# Tuning a nanobody against a Streptomyces head-to-tail stopper

The starting design was a nanobody (VHH) lying across the strands of a Streptomyces head-to-tail stopper protein, held by CDR3, CDR2 and part of its framework. All structures and binding effects here are computed predictions, not laboratory measurements.

Target sequence: MTSVLRIERLRCEDPQDSLTDEIMIQANGRQVWPPSGSFSLSTGTEVPMRVDVPFDGEVNVQLFDEEDIGPDDRLNGVVISEGDTNGQETFDITGPDWHYILTYRVKSLDF

Starting nanobody: QWQLVESGGGLVQAGGSLRLSCTASGFNFEIVSMGWYRQTAGNEREWVALIKRSGSTRYADSVKGRFTISRDNAKNTVYLQMNSLKPEDTAVYYCTANVELREGLYRQYWGQGTPVTVSS

Co-folded model of the target and the binder:
């Protein structure tokens, strides 16, 4: 079944760095936001977006700090399953020192 | 099969207190963090509080100083102590659990919700 993930918002409650993080969002290993480079977020920053990712089965959405792209530098992520959501959904992306809130929805392609 | 079972919701007067509980059972995956969201009719779910496995806590600005989240790791239970309740705290409160499926990749699970009504 083909579904579309729409990432609609990212909010920083606590950055990994005590001041700011330089964030990239990947979906299944490909950067999907921002279109290039990174976006600076600090505590209380909330960024609206419209990132549409077609997928089947599952999609892995991960946050990265642009300056550190190794395994230990991932800010963790979420596995999102196919099938319609009930409107917007939220997910807490957390680590030892950080907390982000991802807002998204999923819709099945209906033929 | 997994479950998240919330309890403790009800009707309370403004200025009062209420304690919510949520117990996780049936998971064969590591539960890394637990939390609370709330939702009023016609609105998005609003994050309220989060507690990490370590005991570290985070709160939404609207509840800081009034609500306290705590965790009993031996029982996989999270509590939300809600003090100085206001009518705007009226909502359905949902427990969440973040479970690691693979290194660095998580799935968030949700309870069915427990309604809280704060009368003025």
């Amino acid at each position: 079944m083909t579904s579309v993930l729409r990432i609609e918002r990212l909010r920083c409650e606590d950055p990994q760095d005590s001041l700011t993080d330089e964030i990239m969002i990947q979906a299944n290993g490909r950067q999907v936001w921002p279109p290039s480079g990174s976006f600076s977020l600090s505590t209380g920053t909330e960024v609206p977006m419209r990132v549409d990712v077609p997928f089947d089965g599952e999609v892995n959405v991960q946050l990265f700090d642009e300056e550190d792209i190794g395994p230990d530098d991932r800010l963790n992520g979420v596995v999102i399953s196919e099938g319609d959501t009930n409107g917007q959904e939220t997910f807490d992306i957390t680590g030892p020192d950080w907390h982000y809130i991802l807002t998204y929805r999923v819709k099945s392609l209906d033929f | 099969q997994w479950q998240l079972v919330e309890s403790g919701g009800g009707l309370v007067q403004a200025g009062g207190s209420l304690r919510l509980s949520c117990t996780a059972s049936g998971f064969n995956f590591e539960i890394v963090s637990m939390g609370w969201y709330r939702q009023t009719a016609g609105n998005e779910r609003e994050w309220v509080a989060l507690i990490k496995r370590s005991g570290s806590t985070r709160y939404a600005d609207s509840v800081k100083g009034r609500f306290t989240i705590s965790r009993d790791n031996a029982k996989n239970t999270v509590y939300l102590q809600m003090n100085s309740l206001k009518p705007e705290d009226t909502a359905v409160y949902y427990c969440t659990a973040n479970v690691e499926l693979r290194e660095g990749l998580y799935r968030q699970y949700w309870g069915q919700g427990t309604p809280v009504t704060v009368s003025s």

Numbering is sequential along each chain rather than by an antibody scheme, and residues are the nanobody's unless assigned to the target.

CDR3 paired its backbone with target Gly77 and Val79, while Asn98 and Gln108 hydrogen-bonded to target Asp92. In CDR2, Lys52 reached the backbone around target Pro96, and Arg58 formed a salt bridge with target Asp14. Framework Tyr37 and Trp47 rested against target Thr90 and His99, respectively. Each design was made from the best one so far, called the template.

## 1. S33L, N98Q

With S33L and N98Q, the nanobody was predicted to bind much more tightly. Ser33 had only grazed target Thr94, whereas leucine packed against it. Gln98 kept the hydrogen bond to the backbone of target Asp92 and also reached target Phe91. The longer side chains probably filled spare room, though neither was tested alone. This became the template.

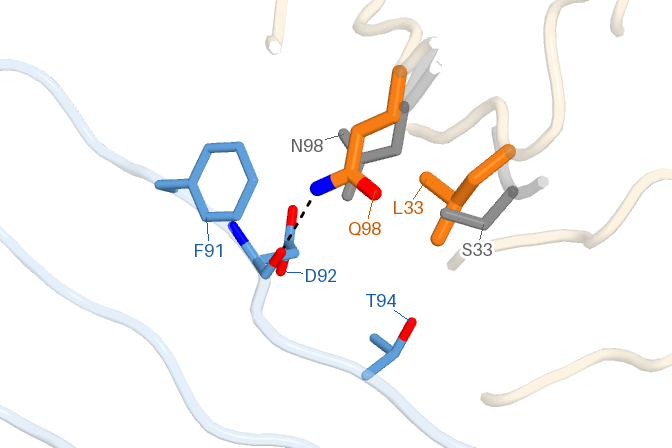
N98Q and S33L beside target Phe91, Asp92 and Thr94, with old side chains gray, new ones orange and target residues blue. These views use one predicted model apiece and draw its polar contacts as dashes; the text counts only contacts that most of the models share.

## 2. R102L, E103I, L105I, R107V

Combining R102L, E103I, L105I and R107V was predicted to diminish binding greatly. Removing the arginines cost hydrogen bonds to target Asn60 and Ser81 and a salt bridge to target Glu58. Ile105 retained only target Val79, and Tyr106 lost its backbone pairing. Hydrophobic replacements seemed poorly suited to this partly polar surface.

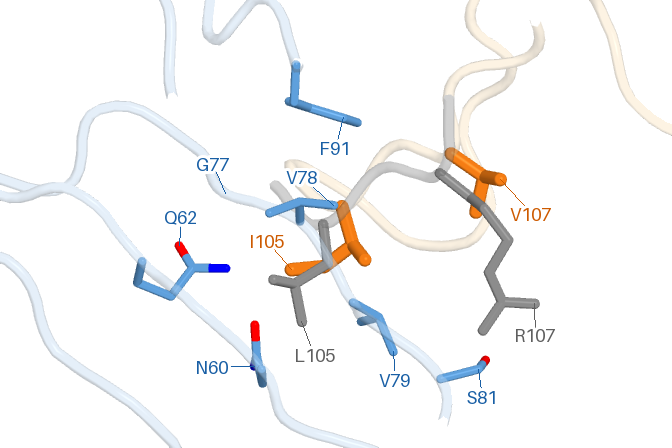
L105I and R107V with target Asn60, Gln62, Val79, Ser81 and Phe91.

## 3. F29L, L33A, K52F, R53L

The design carrying F29L, L33A, K52F and R53L was predicted to bind more weakly. Ala33 no longer reached target Thr94. Phe52 packed there instead, but its ring could not replace lysine's hydrogen bond to the backbone of target Gly95. Positions 29 and 53 made no lasting contact before or after.

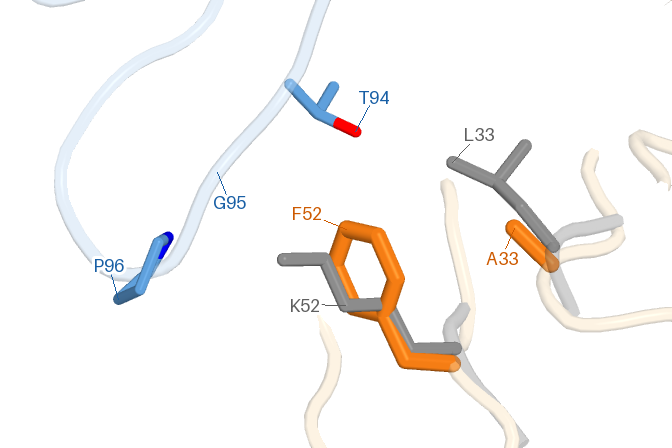
K52F and L33A near target Thr94, Gly95 and Pro96.

## 4. R102S, Q108K

R102S with Q108K was predicted to diminish binding sharply. Ser102 lost the hydrogen bond to target Asn60. Lys108 traded glutamine's hydrogen bonds to target Asp92 for a salt bridge and bonded to target Thr90, which lost contact with Trp110. The new charge pair apparently did not make up for the losses.

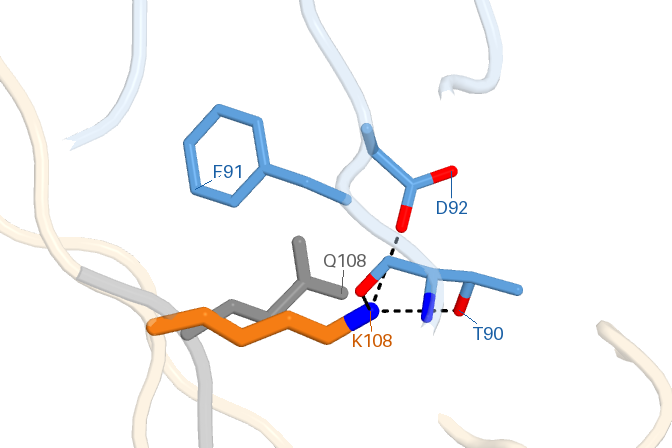
Q108K beside target Thr90, Phe91 and Asp92.

## 5. K52S, R58K

After K52S and R58K, the nanobody was predicted to bind far more weakly. Lys58 preserved the salt bridge to target Asp14, but Ser52 fell short of the target backbone. Leu33, Gln108 and Trp110 also lost contacts. Shortening residue 52 looked the likelier cause, although it was not tested separately.

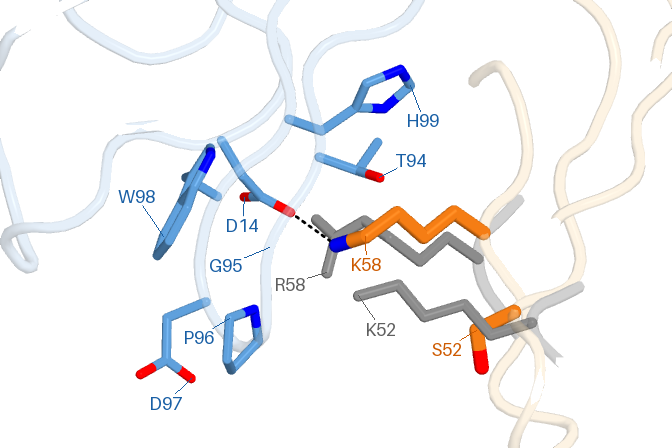
R58K and K52S with target Asp14 and the stretch from Thr94 to His99.

## 6. L50Y, Y106L

Together, L50Y and Y106L were predicted to diminish binding. Tyr50 added contact with target Thr94, while Leu106 kept the backbone pairing but gave up target Asn76. Arg45, Arg102 and Arg107 also lost polar interactions, which may have outweighed the added packing.

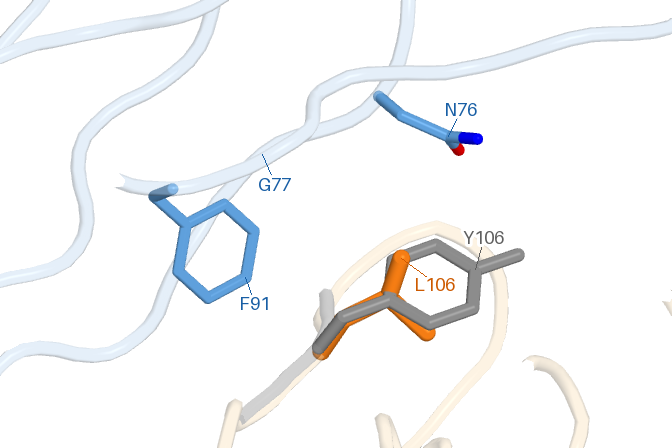
Y106L next to target Asn76, Gly77 and Phe91.

## 7. R58Q, L105H

R58Q and L105H gave a design predicted to bind more weakly. Neutral Gln58 lay against target His99 but could not form the salt bridge with target Asp14. Leu105 had covered target Asn60, Gln62, Gly77 and Val79, whereas the more polar histidine touched only the valine. Either loss could have mattered.

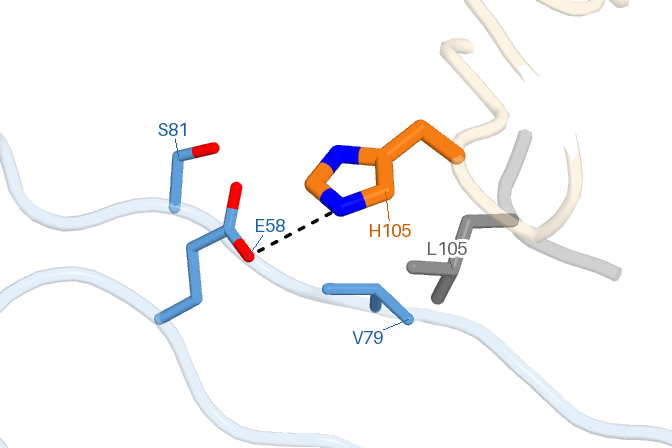
L105H, with the old binder laid onto the new pose, near target Glu58, Val79 and Ser81.

## 8. L50I, R58N, L105N, Q108L

The set L50I, R58N, L105N and Q108L was predicted to diminish binding substantially. Ile50 gained contact with target Asp92, and the asparagines found hydrogen-bond partners. However, the salt bridge to target Asp14 disappeared, packing at 105 shrank, and Leu108 could not hydrogen-bond to target Asp92. New polar contacts must repay the cost of shedding water, so they may have added little.

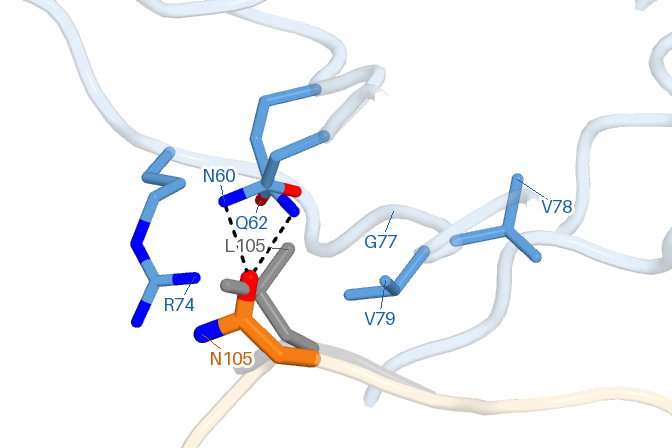
L105N among target Asn60, Gln62, Gly77 and Val79.

## 9. K52N, Q98R, R102Q, Y106I

With K52N, Q98R, R102Q and Y106I, the nanobody was predicted to bind much more weakly. The original residues had all hydrogen-bonded to the target, Tyr106 through its backbone. The mutant could not be placed reliably, so its contacts offered no explanation.

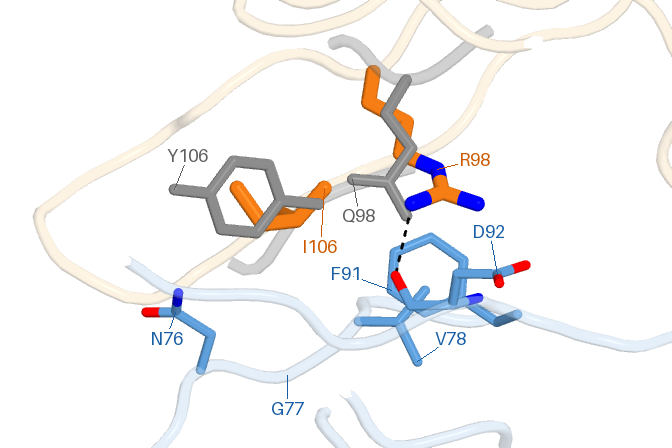
Y106I and Q98R with target Asn76, Gly77, Phe91 and Asp92.

## 10. R58H, Q98L, L105M, Q108K

Introducing R58H, Q98L, L105M and Q108K was predicted to diminish binding greatly. Met105 still packed broadly, and Lys108 formed a salt bridge with target Asp92. But His58 lost target Asp14, and neither Leu98 nor Lys108 bonded to the backbone of target Asp92. The glutamine amides may have suited that strand better than a charge or a hydrocarbon.

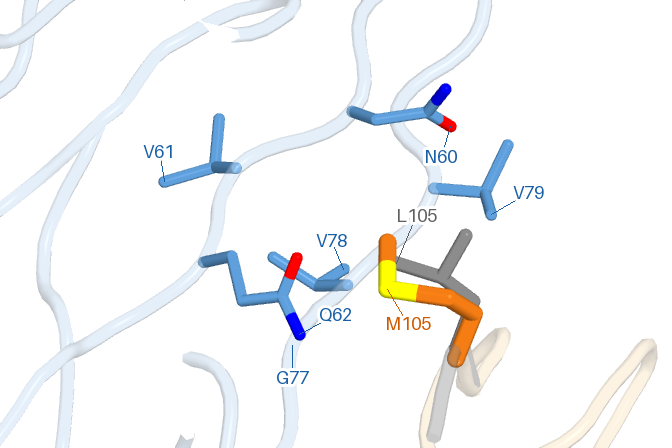
L105M against target Asn60, Gly77, Val78 and Val79.

## 11. Q98W, Q108L

The Q98W and Q108L double mutant was predicted to bind far more weakly. No dependable binding arrangement emerged, leaving the new contacts unknown. Because only the glutamines that had held target Phe91 and Asp92 changed, the result suggested that at least one was hard to replace with a hydrophobic residue.

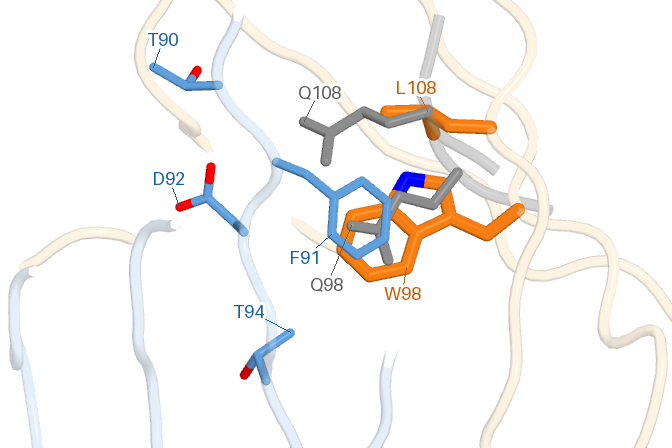
Q108L and Q98W near target Thr90, Phe91, Asp92 and Thr94.

## 12. L50H, L105V, Y106N, R107V

L50H, L105V, Y106N and R107V were jointly predicted to diminish binding. His50 stayed on target His99, but the smaller Val105 reached only target Val79. Asn106 hydrogen-bonded to target Asn76 while losing target Phe91, and Val107 could not pair with target Glu58. CDR3 probably gave up too much packing and charge complementarity.

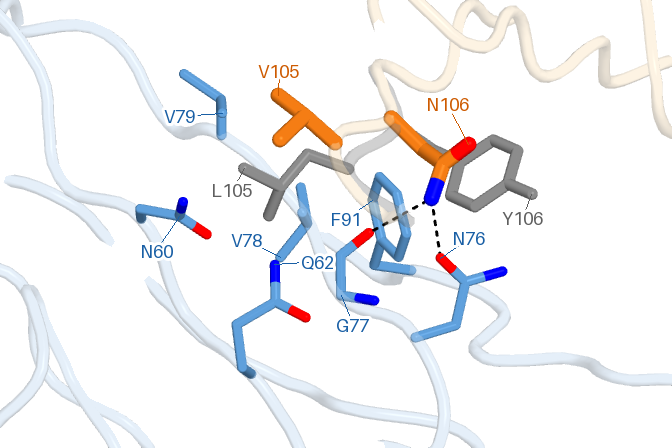
Y106N and L105V with target Asn60, Asn76, Val79 and Phe91.

## 13. V32D, S56N, R58K, L101I

The combination of V32D, S56N, R58K and L101I was predicted to boost binding. Lys58 kept the salt bridge to target Asp14 and added packing against target His99. Asn56 brushed target Pro96, Ile101 stayed on target Val79, and Asp32 made no persistent contact. No single mutation could be credited, but R58K now looked less likely to have caused the drop in design 5. This became the new template.

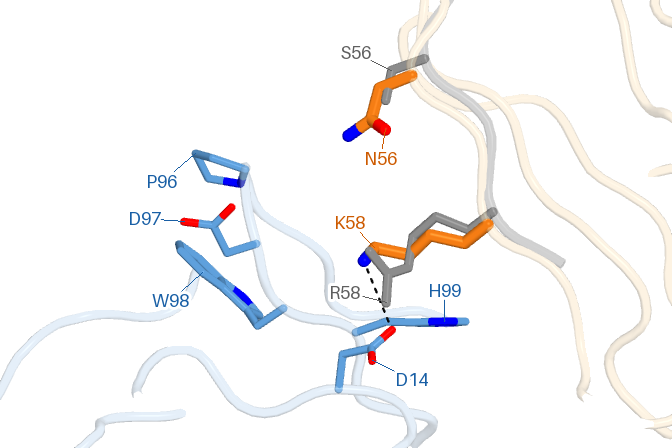
R58K and S56N beside target Asp14, Pro96 and His99.

## 14. E30I, S54D, N56D, E103P

Adding E30I, S54D, N56D and E103P produced a design predicted to bind more weakly. The mutated residues lost only glancing contacts with target Pro96 and Arg74, which explained little. The aspartates may have been unfavorable near an acidic target surface, or proline may have strained CDR3.

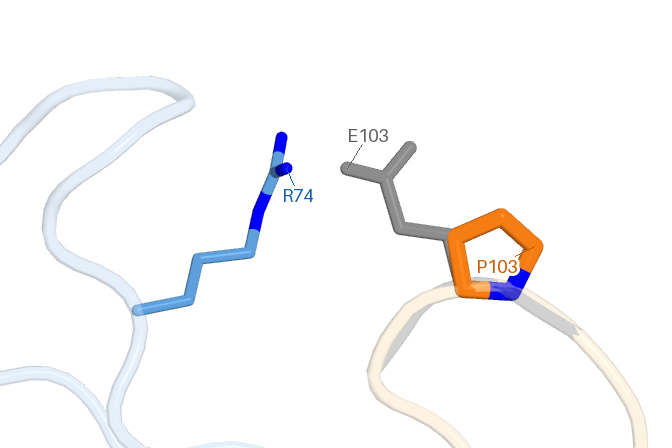
E103P near target Arg74.

## 15. R102K, L105F

R102K and L105F were predicted to leave binding about the same. Lys102 kept the hydrogen bond to target Asn60 but lost the salt bridge that arginine made with target Glu58 in this template. Phe105 extended leucine's footprint to target Val78. The effects may have cancelled or both been small, and the template was retained.

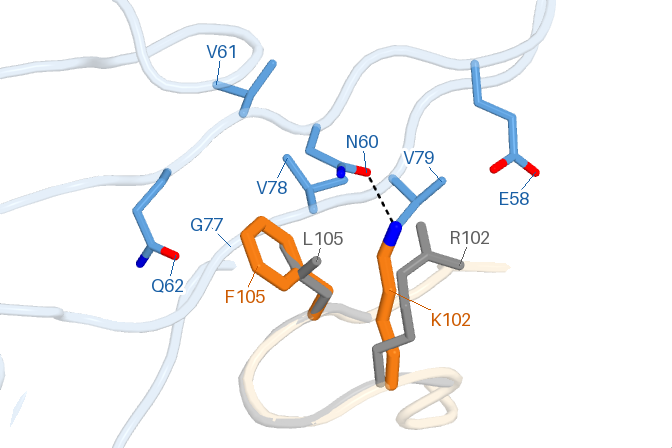
L105F and R102K with target Glu58, Asn60, Val78 and Val79.

## 16. K52Y, L105W

With K52Y and L105W, predicted binding was essentially unchanged. Tyr52 packed against target Thr94 and, unlike phenylalanine earlier, also hydrogen-bonded there. Trp105 spread onto target Val61 and Val78. Lost salt bridges to target Asp14 and Glu89 may have offset these gains, and neither mutation was carried forward.

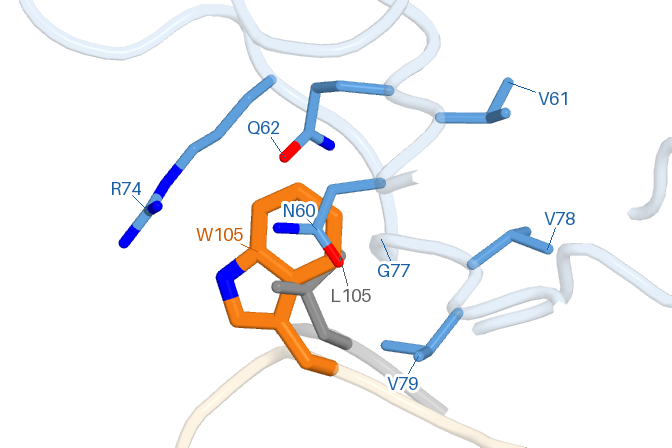
L105W over target Asn60, Val61, Gln62, Val78 and Val79.

## 17. L50Q, I101L, L105Y, Q108I

A design with L50Q, I101L, L105Y and Q108I was predicted to bind much more weakly. Its position on the target was too uncertain for contacts to be read. Isoleucine could not have reproduced the side-chain hydrogen bonds from Gln108 to target Asp92, making Q108I one plausible contributor.

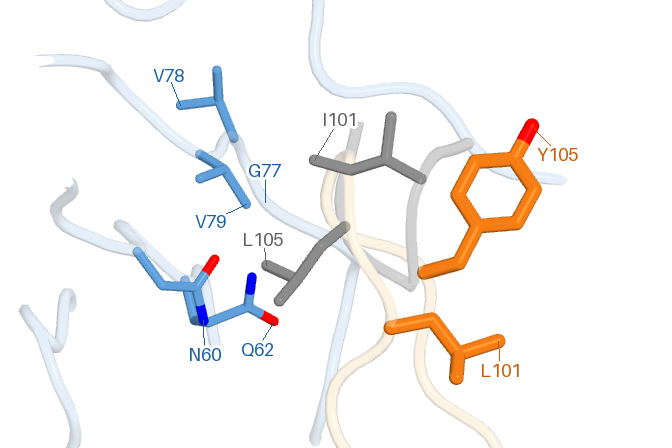
L105Y and I101L with target Asn60, Gln62, Gly77 and Val79.

## 18. L50F, Q98R, R102K, R107G

L50F, Q98R, R102K and R107G were predicted to diminish binding steeply. Phe50 and Arg98 reached target Thr94, but Leu33 and Lys52 lost their hold on it. Lys102 only skimmed target Glu58 and Asn60, and Gly107 had no side chain to offer. Leaving target Glu58 without a salt bridge probably contributed.

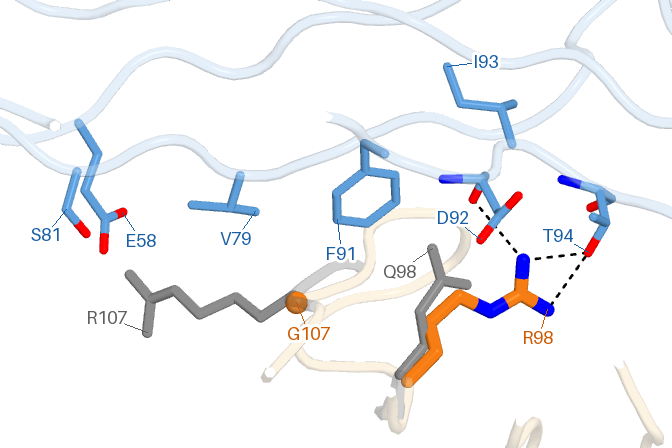
Q98R and R107G with target Glu58, Val79, Phe91, Asp92 and Thr94.

## The final design and what this target wants

Design 13 was the best overall. It carried V32D, S33L, S56N, R58K, N98Q and L101I, had a confidently modelled interface, and was predicted to bind much more tightly than the starting nanobody.

Final nanobody: QWQLVESGGGLVQAGGSLRLSCTASGFNFEIDLMGWYRQTAGNEREWVALIKRSGNTKYADSVKGRFTISRDNAKNTVYLQMNSLKPEDTAVYYCTAQVEIREGLYRQYWGQGTPVTVSS

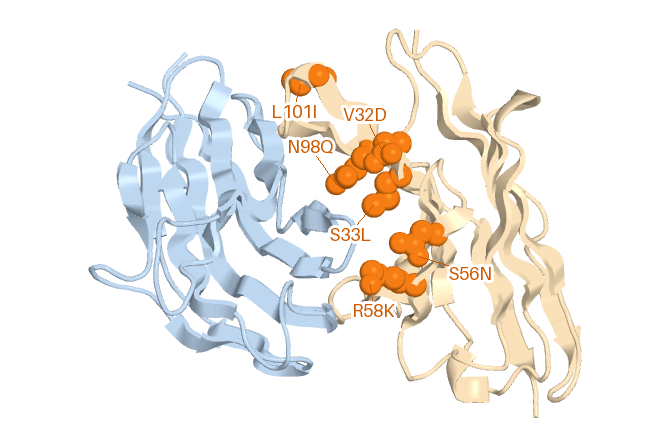
The final complex, with the target pale blue, the binder pale orange and side chains that differ from the start as orange spheres.

Mutations always came in groups, so preferences at single positions are inferences. The predictions favored glutamines at 98 and 108, hydrogen-bonding to target Asp92, with leucine at 33 against target Thr94. They also favored CDR3 backbone pairing through Gly104 and Tyr106, with an aliphatic residue at 101 on target Val79. Position 105 suited a broadly packing hydrophobic side chain: leucine sufficed, and phenylalanine or tryptophan appeared tolerated.

Around that core, the predictions favored positive charges facing the target's acids: Arg102 and Arg107 at target Glu58, and lysine or arginine at 58 for target Asp14. Position 52 suited a long hydrogen-bond donor. Leu50 and Trp47 covered target His99, while framework Tyr37, Glu44, Arg45 and Trp110, never varied, completed the interface.

The predictions argued against replacing either glutamine, shortening residue 52, putting beta-branched or small polar residues at 105, and trading salt bridges for uncharged side chains.